User: I'd like to understand which surface a binder covers on the HMA domain-containing protein, a bacterial protein, and what makes one design better than another there. Here are the two chains.
Target sequence: MNRHLISALALLTLPTAAVAAPERSTSFKVGNLTCPTCPIAVKTAMSRVPGVSRVTVDFTTKVATVTYDPARATPTAIAAASTKVGYPARIAAR
Starting binder, 84 residues: QSPIEQFYINLELVLDELKNQGAPDDWIKMAKKEFEDKGDDIRDSYENGKLSEKETREKIEALQQELVEFYEYFEEQKNNQKSQ

In silico complex, binder last:
């Protein structure tokens, strides 16, 4: 049985390039979160930034947490996207 | 931005999110018209002196609540379709 040679063919099936580049998460303090659709609006605006993969907005703490590819997106661009649609955002201290 | 202006901005962003989640274009067009018409009615009433600033904020907040409920309804329907 050639079952040992199947290991040599595994070289053709290794998805070593599938190791995702490290993403970063940055939190933002967000102003004007005073309405029930406000978190959705912030999420949509921040998600439009190329390289953003996840946005969560906590209405109680007024904090948006954003996961992004740092080669494609910056915290400054993400904050600006929210600010442009009426929700001033800045990088949260600590 | 005034509460009326912020409502129209939020409407566009909420509907864009629904479209990104797969809501049909005709459904988006119908929802857009319905919510814009309601926002226009509130704005016109304020500009014509029939609503105070406080009453206008209250009506806009209620309309924002209707919009989030519409969004949540779509999310519930989408999740139920995935089960089938």
């Amino acid at each position: 049985m050639n079952r040992h040679l199947i290991s040599a063919l595994a070289l053709l099936t290794l998805p070593t390039a599938a190791v995702a580049a490290p993403e970063r998460s940055t939190s933002f303090k967000v102003g004007n979160l005073t309405c029930p659709t406000c978190p959705i609006a912030v999420k949509t605006a921040m998600s439009r930034v190329p390289g953003v993969s996840r946005v969560t907005v906590d209405f109680t703490t007024k904090v948006a947490t954003v996961t992004y590819d740092p080669a494609r997106a910056t915290p400054t661009a993400i904050a600006a996207a929210s600010t442009k649609v009426g929700y001033p955002a800045r990088i949260a201290a600590r | 931005q005034s509460p009326i202006e912020q409502f129209y901005i939020n409407l566009e962003l909420v509907l864009d999110e629904l479209k990104n989640q797969g809501a049909p274009d005709d459904w988006i067009k119908m929802a857009k018209k319905e919510f814009e018409d309601k926002g226009d009615d509130i704005r016109d009433s304020y500009e014509n002196g029939k609503l105070s600033e406080k009453e206008t904020r209250e009506k806009i907040e209620a309309l924002q609540q209707e919009l989030v409920e519409f969004y949540e309804y779509f999310e519930e329907q989408k999740n139920n379709q995935k089960s089938q």

Model: The covered surface combines a helix with two loops. The helix offers T37, C38, I40, A41, T44, A45 and R48, with V85 close by; the loops offer T34, C35, P36, G86 and Y87. It is mostly small and nonpolar, with R48 and nearby K43 adding positive charge. The binder meets it with helix 1 and helix 3. Everything here, structures and effects alike, is computed from predicted complexes judged at the interface, not measured in a lab.

User: First trial: Q64W, in helix 3. Is binding better after this replacement, or not?

Model: Not. It's predicted to be far worse. In the starting design, Q64 sits against the target's P36 and hydrogen-bonds to T37. W64 has no reliably predicted position at all. The likely problem is size: a large, rigid ring system in place of a slimmer polar chain. Q64 stays.

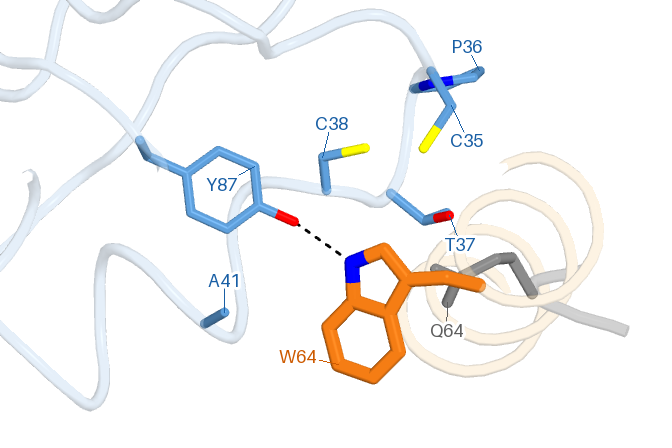
Close-up of Q64W, with the old side chain in gray, the new one in orange and the target's C35, P36, T37, C38, A41 and Y87 in blue. Throughout, dashed lines are the polar contacts of just the one model drawn; the text counts only contacts that most of the models share.

User: Next, Q1W, at the binder's first residue. Claim: this variant is a better binder than the best design so far. Agree or disagree?

Model: Disagree; it's predicted to be about equal. Q1 lies in a loop at the edge, only grazing the target's K84, V85 and G86. W1 grazes V85 alone. The larger side chain finds no firm contact, which probably explains why so little changes. Q1 is kept.

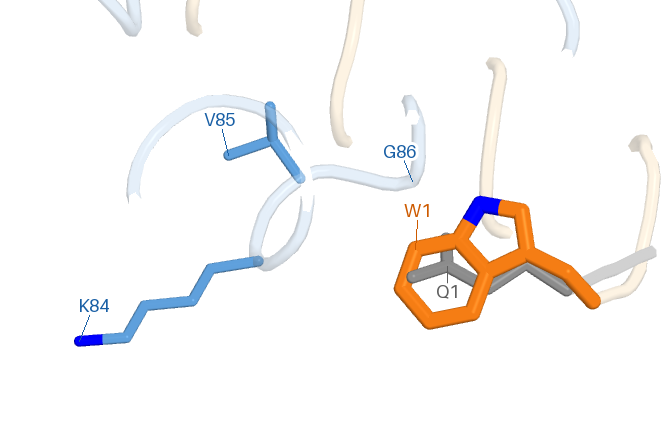
Close-up of Q1W beside the target's K84, V85 and G86.

User: Now D16E, in helix 1. Evaluate it: better binder, worse binder, or equivalent?

Model: Better binder, by prediction. D16 touches the target's T44 and forms a salt bridge with R48, and E16 does both as well. The listed contacts therefore don't explain the gain. E is one carbon longer with the same charge, so extra reach may help. E16 is carried forward.

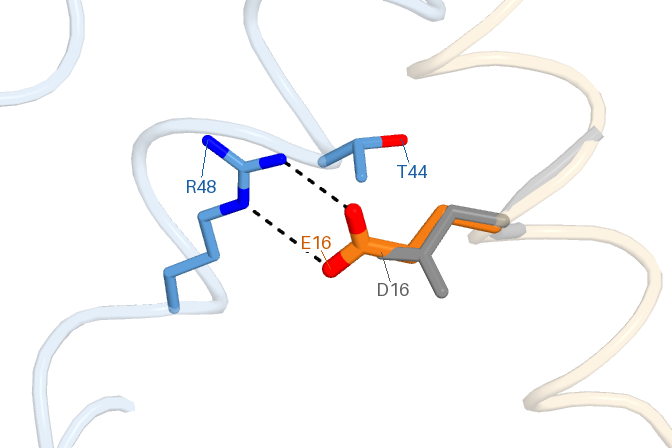
Close-up of D16E facing the target's T44 and R48.

User: With E16 in place, take E61M, in helix 3. Is binding better after it, or not?

Model: Better, yes, in the predictions. E61 makes only slight contact with the target's T34, C35 and P36, while M61 settles firmly against C35. A nonpolar side chain probably suits this spot better than a negatively charged one. M61 joins E16 in the best design so far.

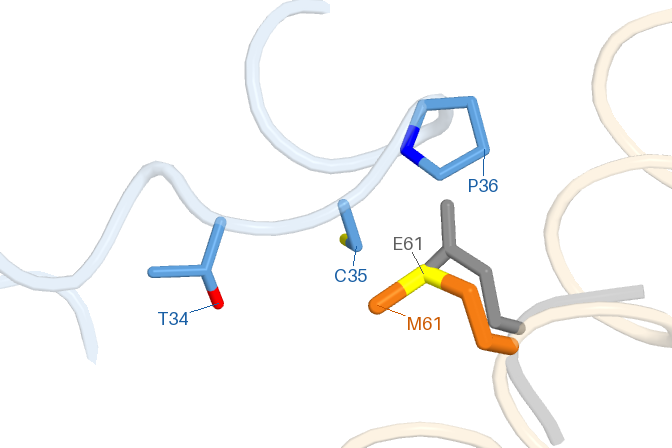
Close-up of E61M near the target's T34, C35 and P36.

User: Then E17S, back in helix 1. Claim: it's a better binder than the best design so far. Agree or disagree?

Model: Disagree; the two are expected to bind about equally. E17 lies against the target's I40 and forms a salt bridge with K43. The short S17 loses that bridge and only brushes I40 and T44, while L13 gains contact with A45. The salt bridge seems to add little here. E17 remains for now.

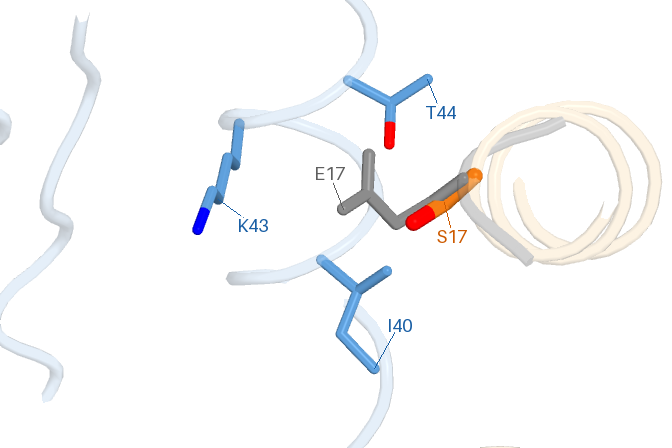
Close-up of E17S by the target's I40, K43 and T44.

User: Two replacements together: Q6S + Q64Y, one in each helix. Better binder, worse binder, or equivalent?

Model: Worse binder, and by a large predicted margin. Q6 hydrogen-bonds to the backbone of the target's V85 and to Y87, which it also touches; Q64 contacts C35 and P36 and hydrogen-bonds to T37. Neither S6 nor Y64 has a dependable predicted position. The bulky ring at 64 is a suspect, given Q64W, but this trial can't separate it from the loss of Q6. Both Qs stay.

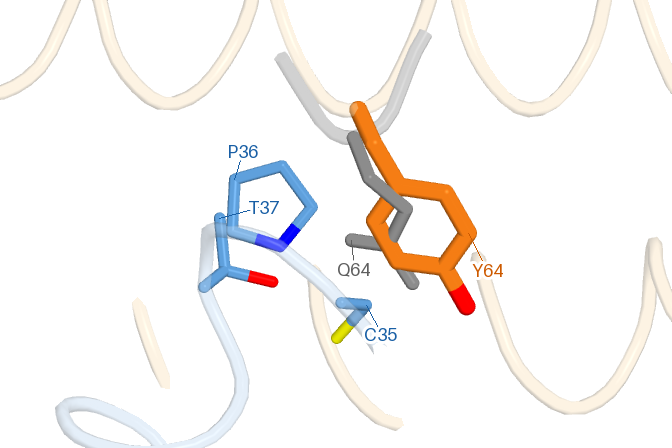
Close-up of Q64Y at the target's C35, P36 and T37.

User: Another pair: E17S + Q64D. Is binding better after both, or not?

Model: Better, yes, as modelled. S17 again gives up the K43 salt bridge for light contact with I40 and T44. D64 touches the target's C35, P36 and T37, and hydrogen-bonds to T37 and to its backbone. M61 also gains P36, and V68 gains T37. Since E17S alone changes little, the gain probably comes from the compact, polar D64, though Q64D is not tried by itself. Both replacements are carried forward, alongside E16 and M61.

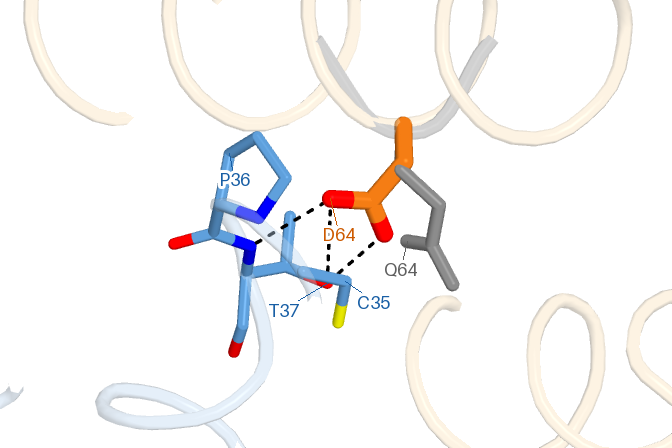
Close-up of Q64D against the target's C35, P36 and T37.

User: From that design, V14Q, in the middle of helix 1's contact face. Claim: it's a better binder. Agree or disagree?

Model: Disagree; it's predicted to bind far worse. V14 rests on the target's T37 and I40. Q14 still reaches both, but neighboring N10 loses its contact with A41. Putting a polar side chain against nonpolar I40 is the likely fault. V14 is retained.

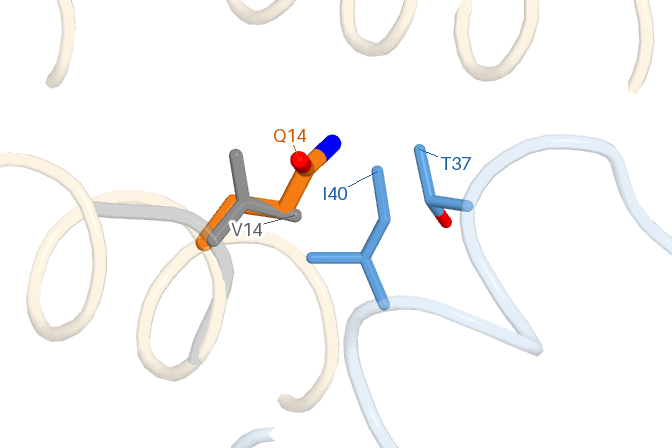
Close-up of V14Q over the target's T37 and I40.

User: L13I, right beside it. Better binder, worse binder, or equivalent?

Model: Worse binder, according to the predictions. L13 fits among the target's A41, T44, A45 and V85. I13 loses A45, and nearby N10 and E16 lose contact with A41 and T44. I is as nonpolar and as large as L, so the difference probably lies in its shape. L13 stays.

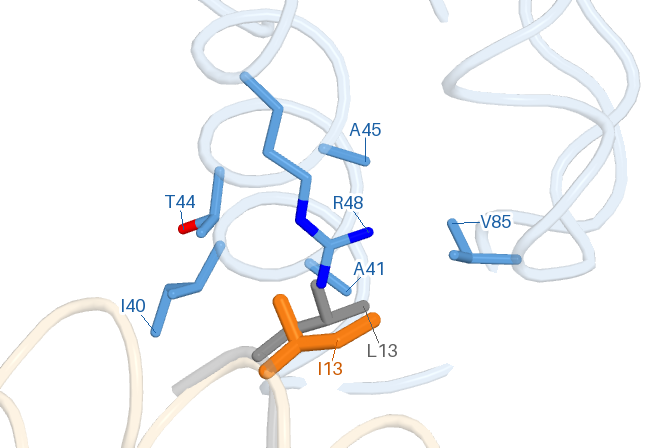
Close-up of L13I among the target's I40, A41, T44, A45, R48 and V85.

User: Y71F, toward the end of helix 3's contacts. Is binding better after it, or not?

Model: Not better; unchanged, as far as the predictions tell. Y71 and F71 both sit against the target's I40, although M61 loses its contact with P36. The aromatic ring is kept and only the hydroxyl goes, so that hydroxyl probably matters little. Y71 is kept.

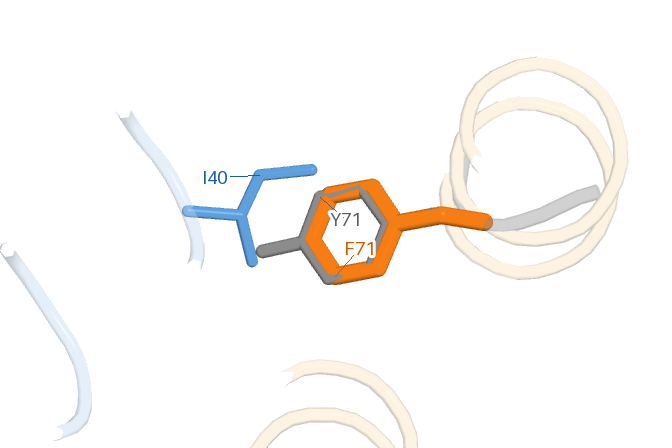
Close-up of Y71F against the target's I40.

User: Two at once, V14L + L67A, in helices 1 and 3. Claim: the variant is a better binder than the best design so far. Agree or disagree?

Model: Disagree; it's computed to be about equal. L14 keeps the target's I40 but loses T37, and the smaller A67 only skims T37, where L67 has solid contact. Position 14 stays nonpolar, which may be why this variant avoids the fate of V14Q. The two effects could also offset each other, and the trial can't say. V14 and L67 stay.

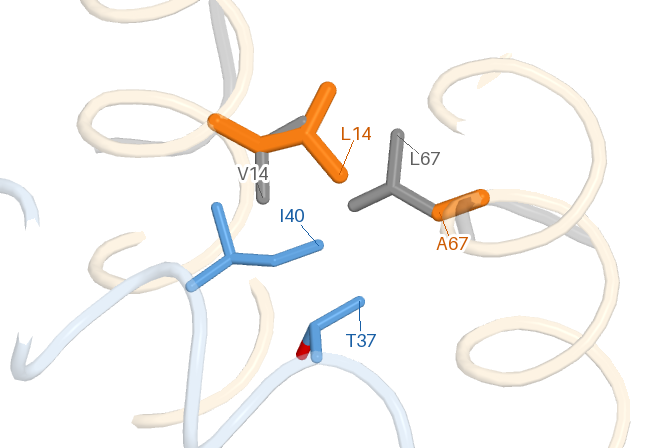
Close-up of V14L and L67A around the target's T37 and I40.

User: Back to position 64 with D64M. Better binder, worse binder, or equivalent?

Model: Worse binder, with a large predicted drop. M64 still touches the target's C35, P36 and T37, just as D64 does, but both hydrogen bonds to T37 are gone. A nonpolar side chain can't replace them, and that is the likely cost. D64 holds its place.

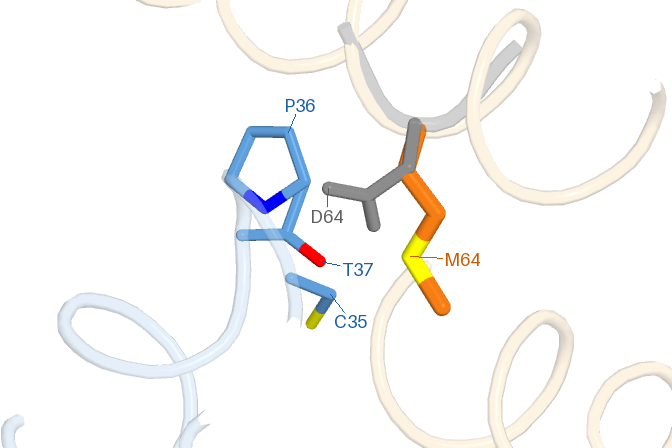
Close-up of D64M at the target's C35, P36 and T37.

User: M61H + D64Y, a pair in helix 3. Is binding better after these, or not?

Model: Not. It's far worse, by prediction. H61 has no lasting contact with the target, where M61 covers C35 and P36. Y64 keeps C35 and P36 but loses T37 and its hydrogen bonds. The damage reaches helix 1: Q6 lets go of Y87, and N10 of A41. Losing D64's polar contacts probably hurts, but H61's share is unknown. M61 and D64 remain.

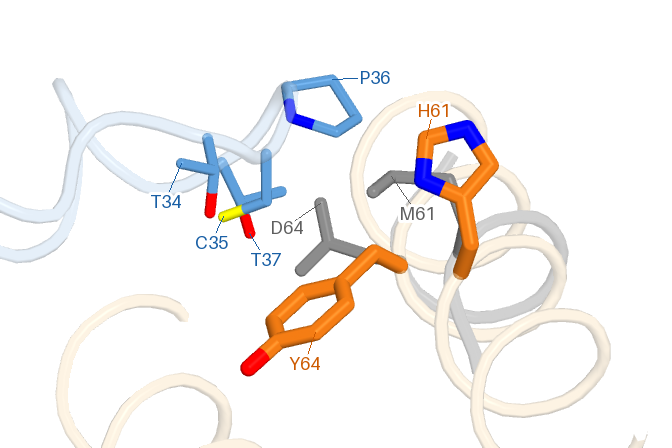
Close-up of M61H and D64Y near the target's T34, C35, P36 and T37.

User: Q1P + M61R, joining the loop edge and helix 3. Claim: it's a better binder. Agree or disagree?

Model: Disagree; predicted binding is about equal. P1 rests on the target's G86, where Q1 only grazes V85 and G86. R61 trades M61's contacts with C35 and P36 for a hydrogen bond to the backbone of T34. That new bond may make up for the lost contacts, though the pair hides each replacement's own effect. Q1 and M61 stay.

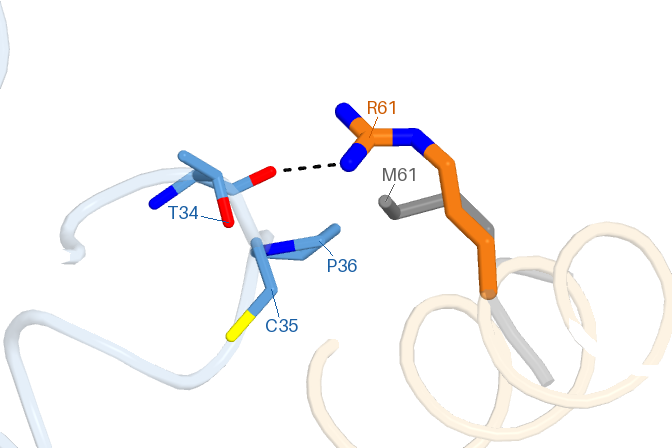
Close-up of M61R by the target's T34, C35 and P36.

User: E16S + D64W, again across both helices. Better binder, worse binder, or equivalent?

Model: Worse binder, far worse in the predictions. E16 touches the target's T44 and bridges to R48, while D64 holds C35, P36 and T37. In the variant, neither S16 nor W64 can be placed with confidence. The bulk of W64 is a likely culprit, as with Q64W, but E16S can't be cleared. E16 and D64 are kept.

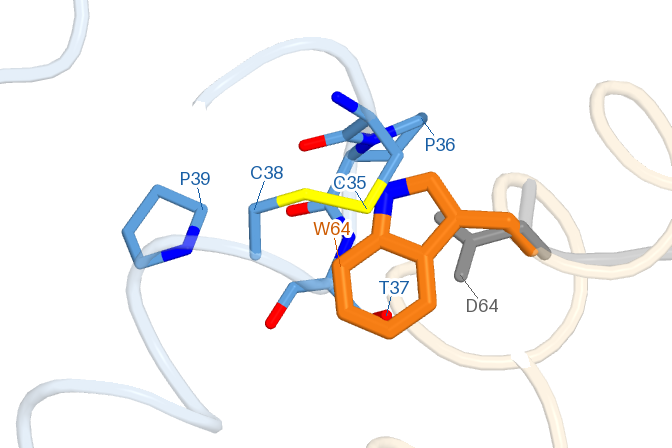
Close-up of D64W, laid onto the earlier design's pose, with the target's C35, P36, T37, C38 and P39.

User: E16Q alone, then. Is binding better after it, or not?

Model: Not better; unchanged, in the predictions. Q16 still touches the target's T44, and a hydrogen bond to R48 replaces the salt bridge. Q is close to E in size but uncharged, so length and polarity may matter more here than the charge itself. E16 stays.

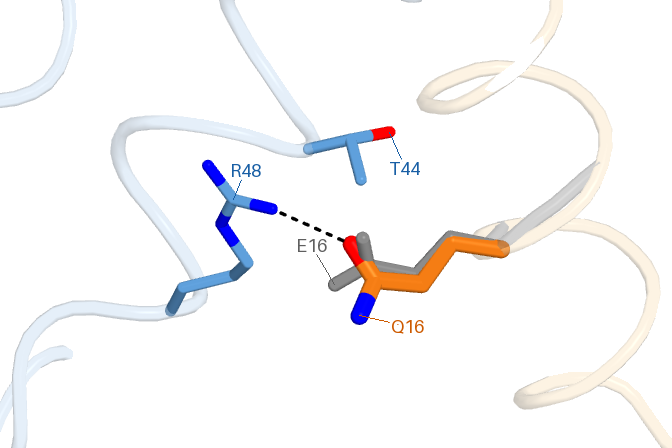
Close-up of E16Q facing the target's T44 and R48.

User: S17D, in helix 1. Claim: it's a better binder than the best design so far. Agree or disagree?

Model: Disagree; the prediction puts them about level. S17 only brushes the target's I40 and T44. D17 forms a salt bridge with K43, but M61 loses its contact with P36. As with E17S, a bridge to K43 seems to count for little. S17 stays.

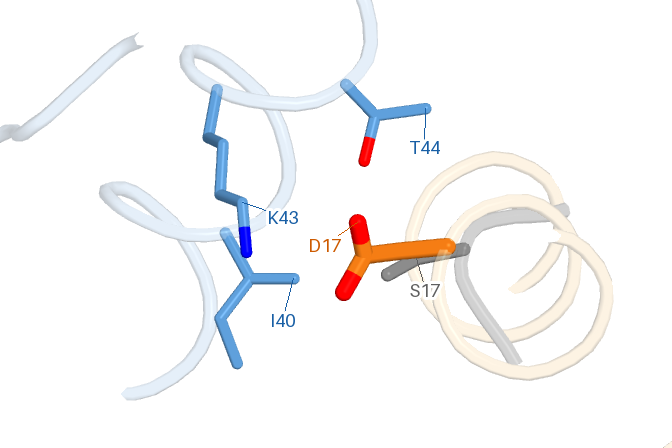
Close-up of S17D by the target's I40, K43 and T44.

User: And L13V + E16V, both in helix 1. Better binder, worse binder, or equivalent?

Model: Worse binder, by a wide predicted margin. V13 keeps the target's A41, T44 and V85 but loses A45. V16 loses T44 and the salt bridge, leaving a faint touch on R48. N10 also loses A41, though S17 gains T44. Both new side chains are smaller, and V16 is nonpolar too, so each may contribute; the trial can't divide the blame. L13 and E16 stay.

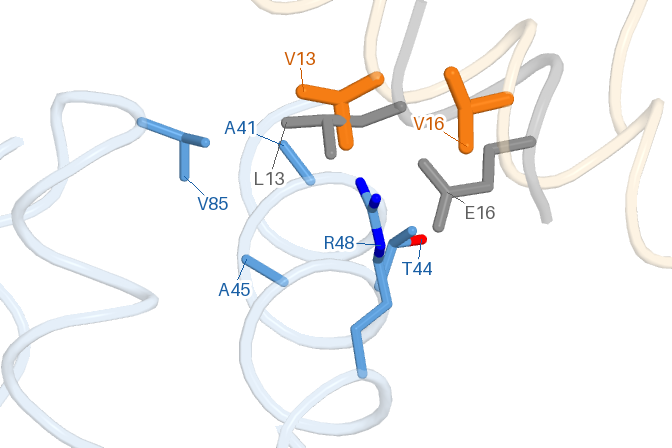
Close-up of L13V and E16V among the target's A41, T44, A45, R48 and V85.

User: So which design is the overall best?

Model: It's the one with D16E + E61M + E17S + Q64D, predicted to bind far better than the starting design.
Final binder: QSPIEQFYINLELVLESLKNQGAPDDWIKMAKKEFEDKGDDIRDSYENGKLSEKETREKIMALDQELVEFYEYFEEQKNNQKSQ

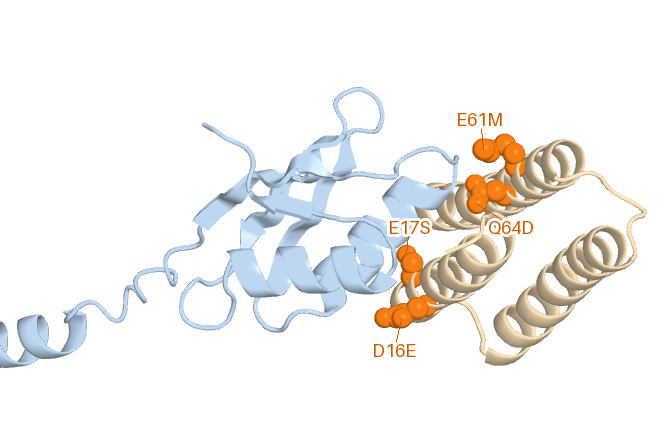
The whole final complex, with the target in pale blue, the binder in pale orange and the side chains that differ from the start as orange spheres.

User: What, then, does this target want from a binder?

Model: The predictions favor a nonpolar core in helix 1. L13 fits the target's A41, T44, A45 and V85, and even the similar I costs something. Position 14 should be nonpolar against I40: V works, L appears tolerable, and Q does not.

Position 64 is the most demanding. It favors a compact polar side chain that hydrogen-bonds to T37, with D the likely best. M loses those bonds, and W alone is far worse; Y fails too, though only in pairs.

Position 61 favors M over E beside C35 and P36. R may serve as well, while H is doubtful, having been tried only alongside D64Y. At position 16, a long polar side chain, E or Q, suits T44 and R48; S and V look risky but were never tested alone.

Some positions are forgiving. A salt bridge to K43 from position 17 adds little, position 1 hardly matters, and position 71 seems to need only its aromatic ring against I40. Q6 contacts V85 and Y87 and is best left alone, though its own weight is untested. Above all, the predictions advise against bulky rings at 64 and polar side chains facing I40 from position 14.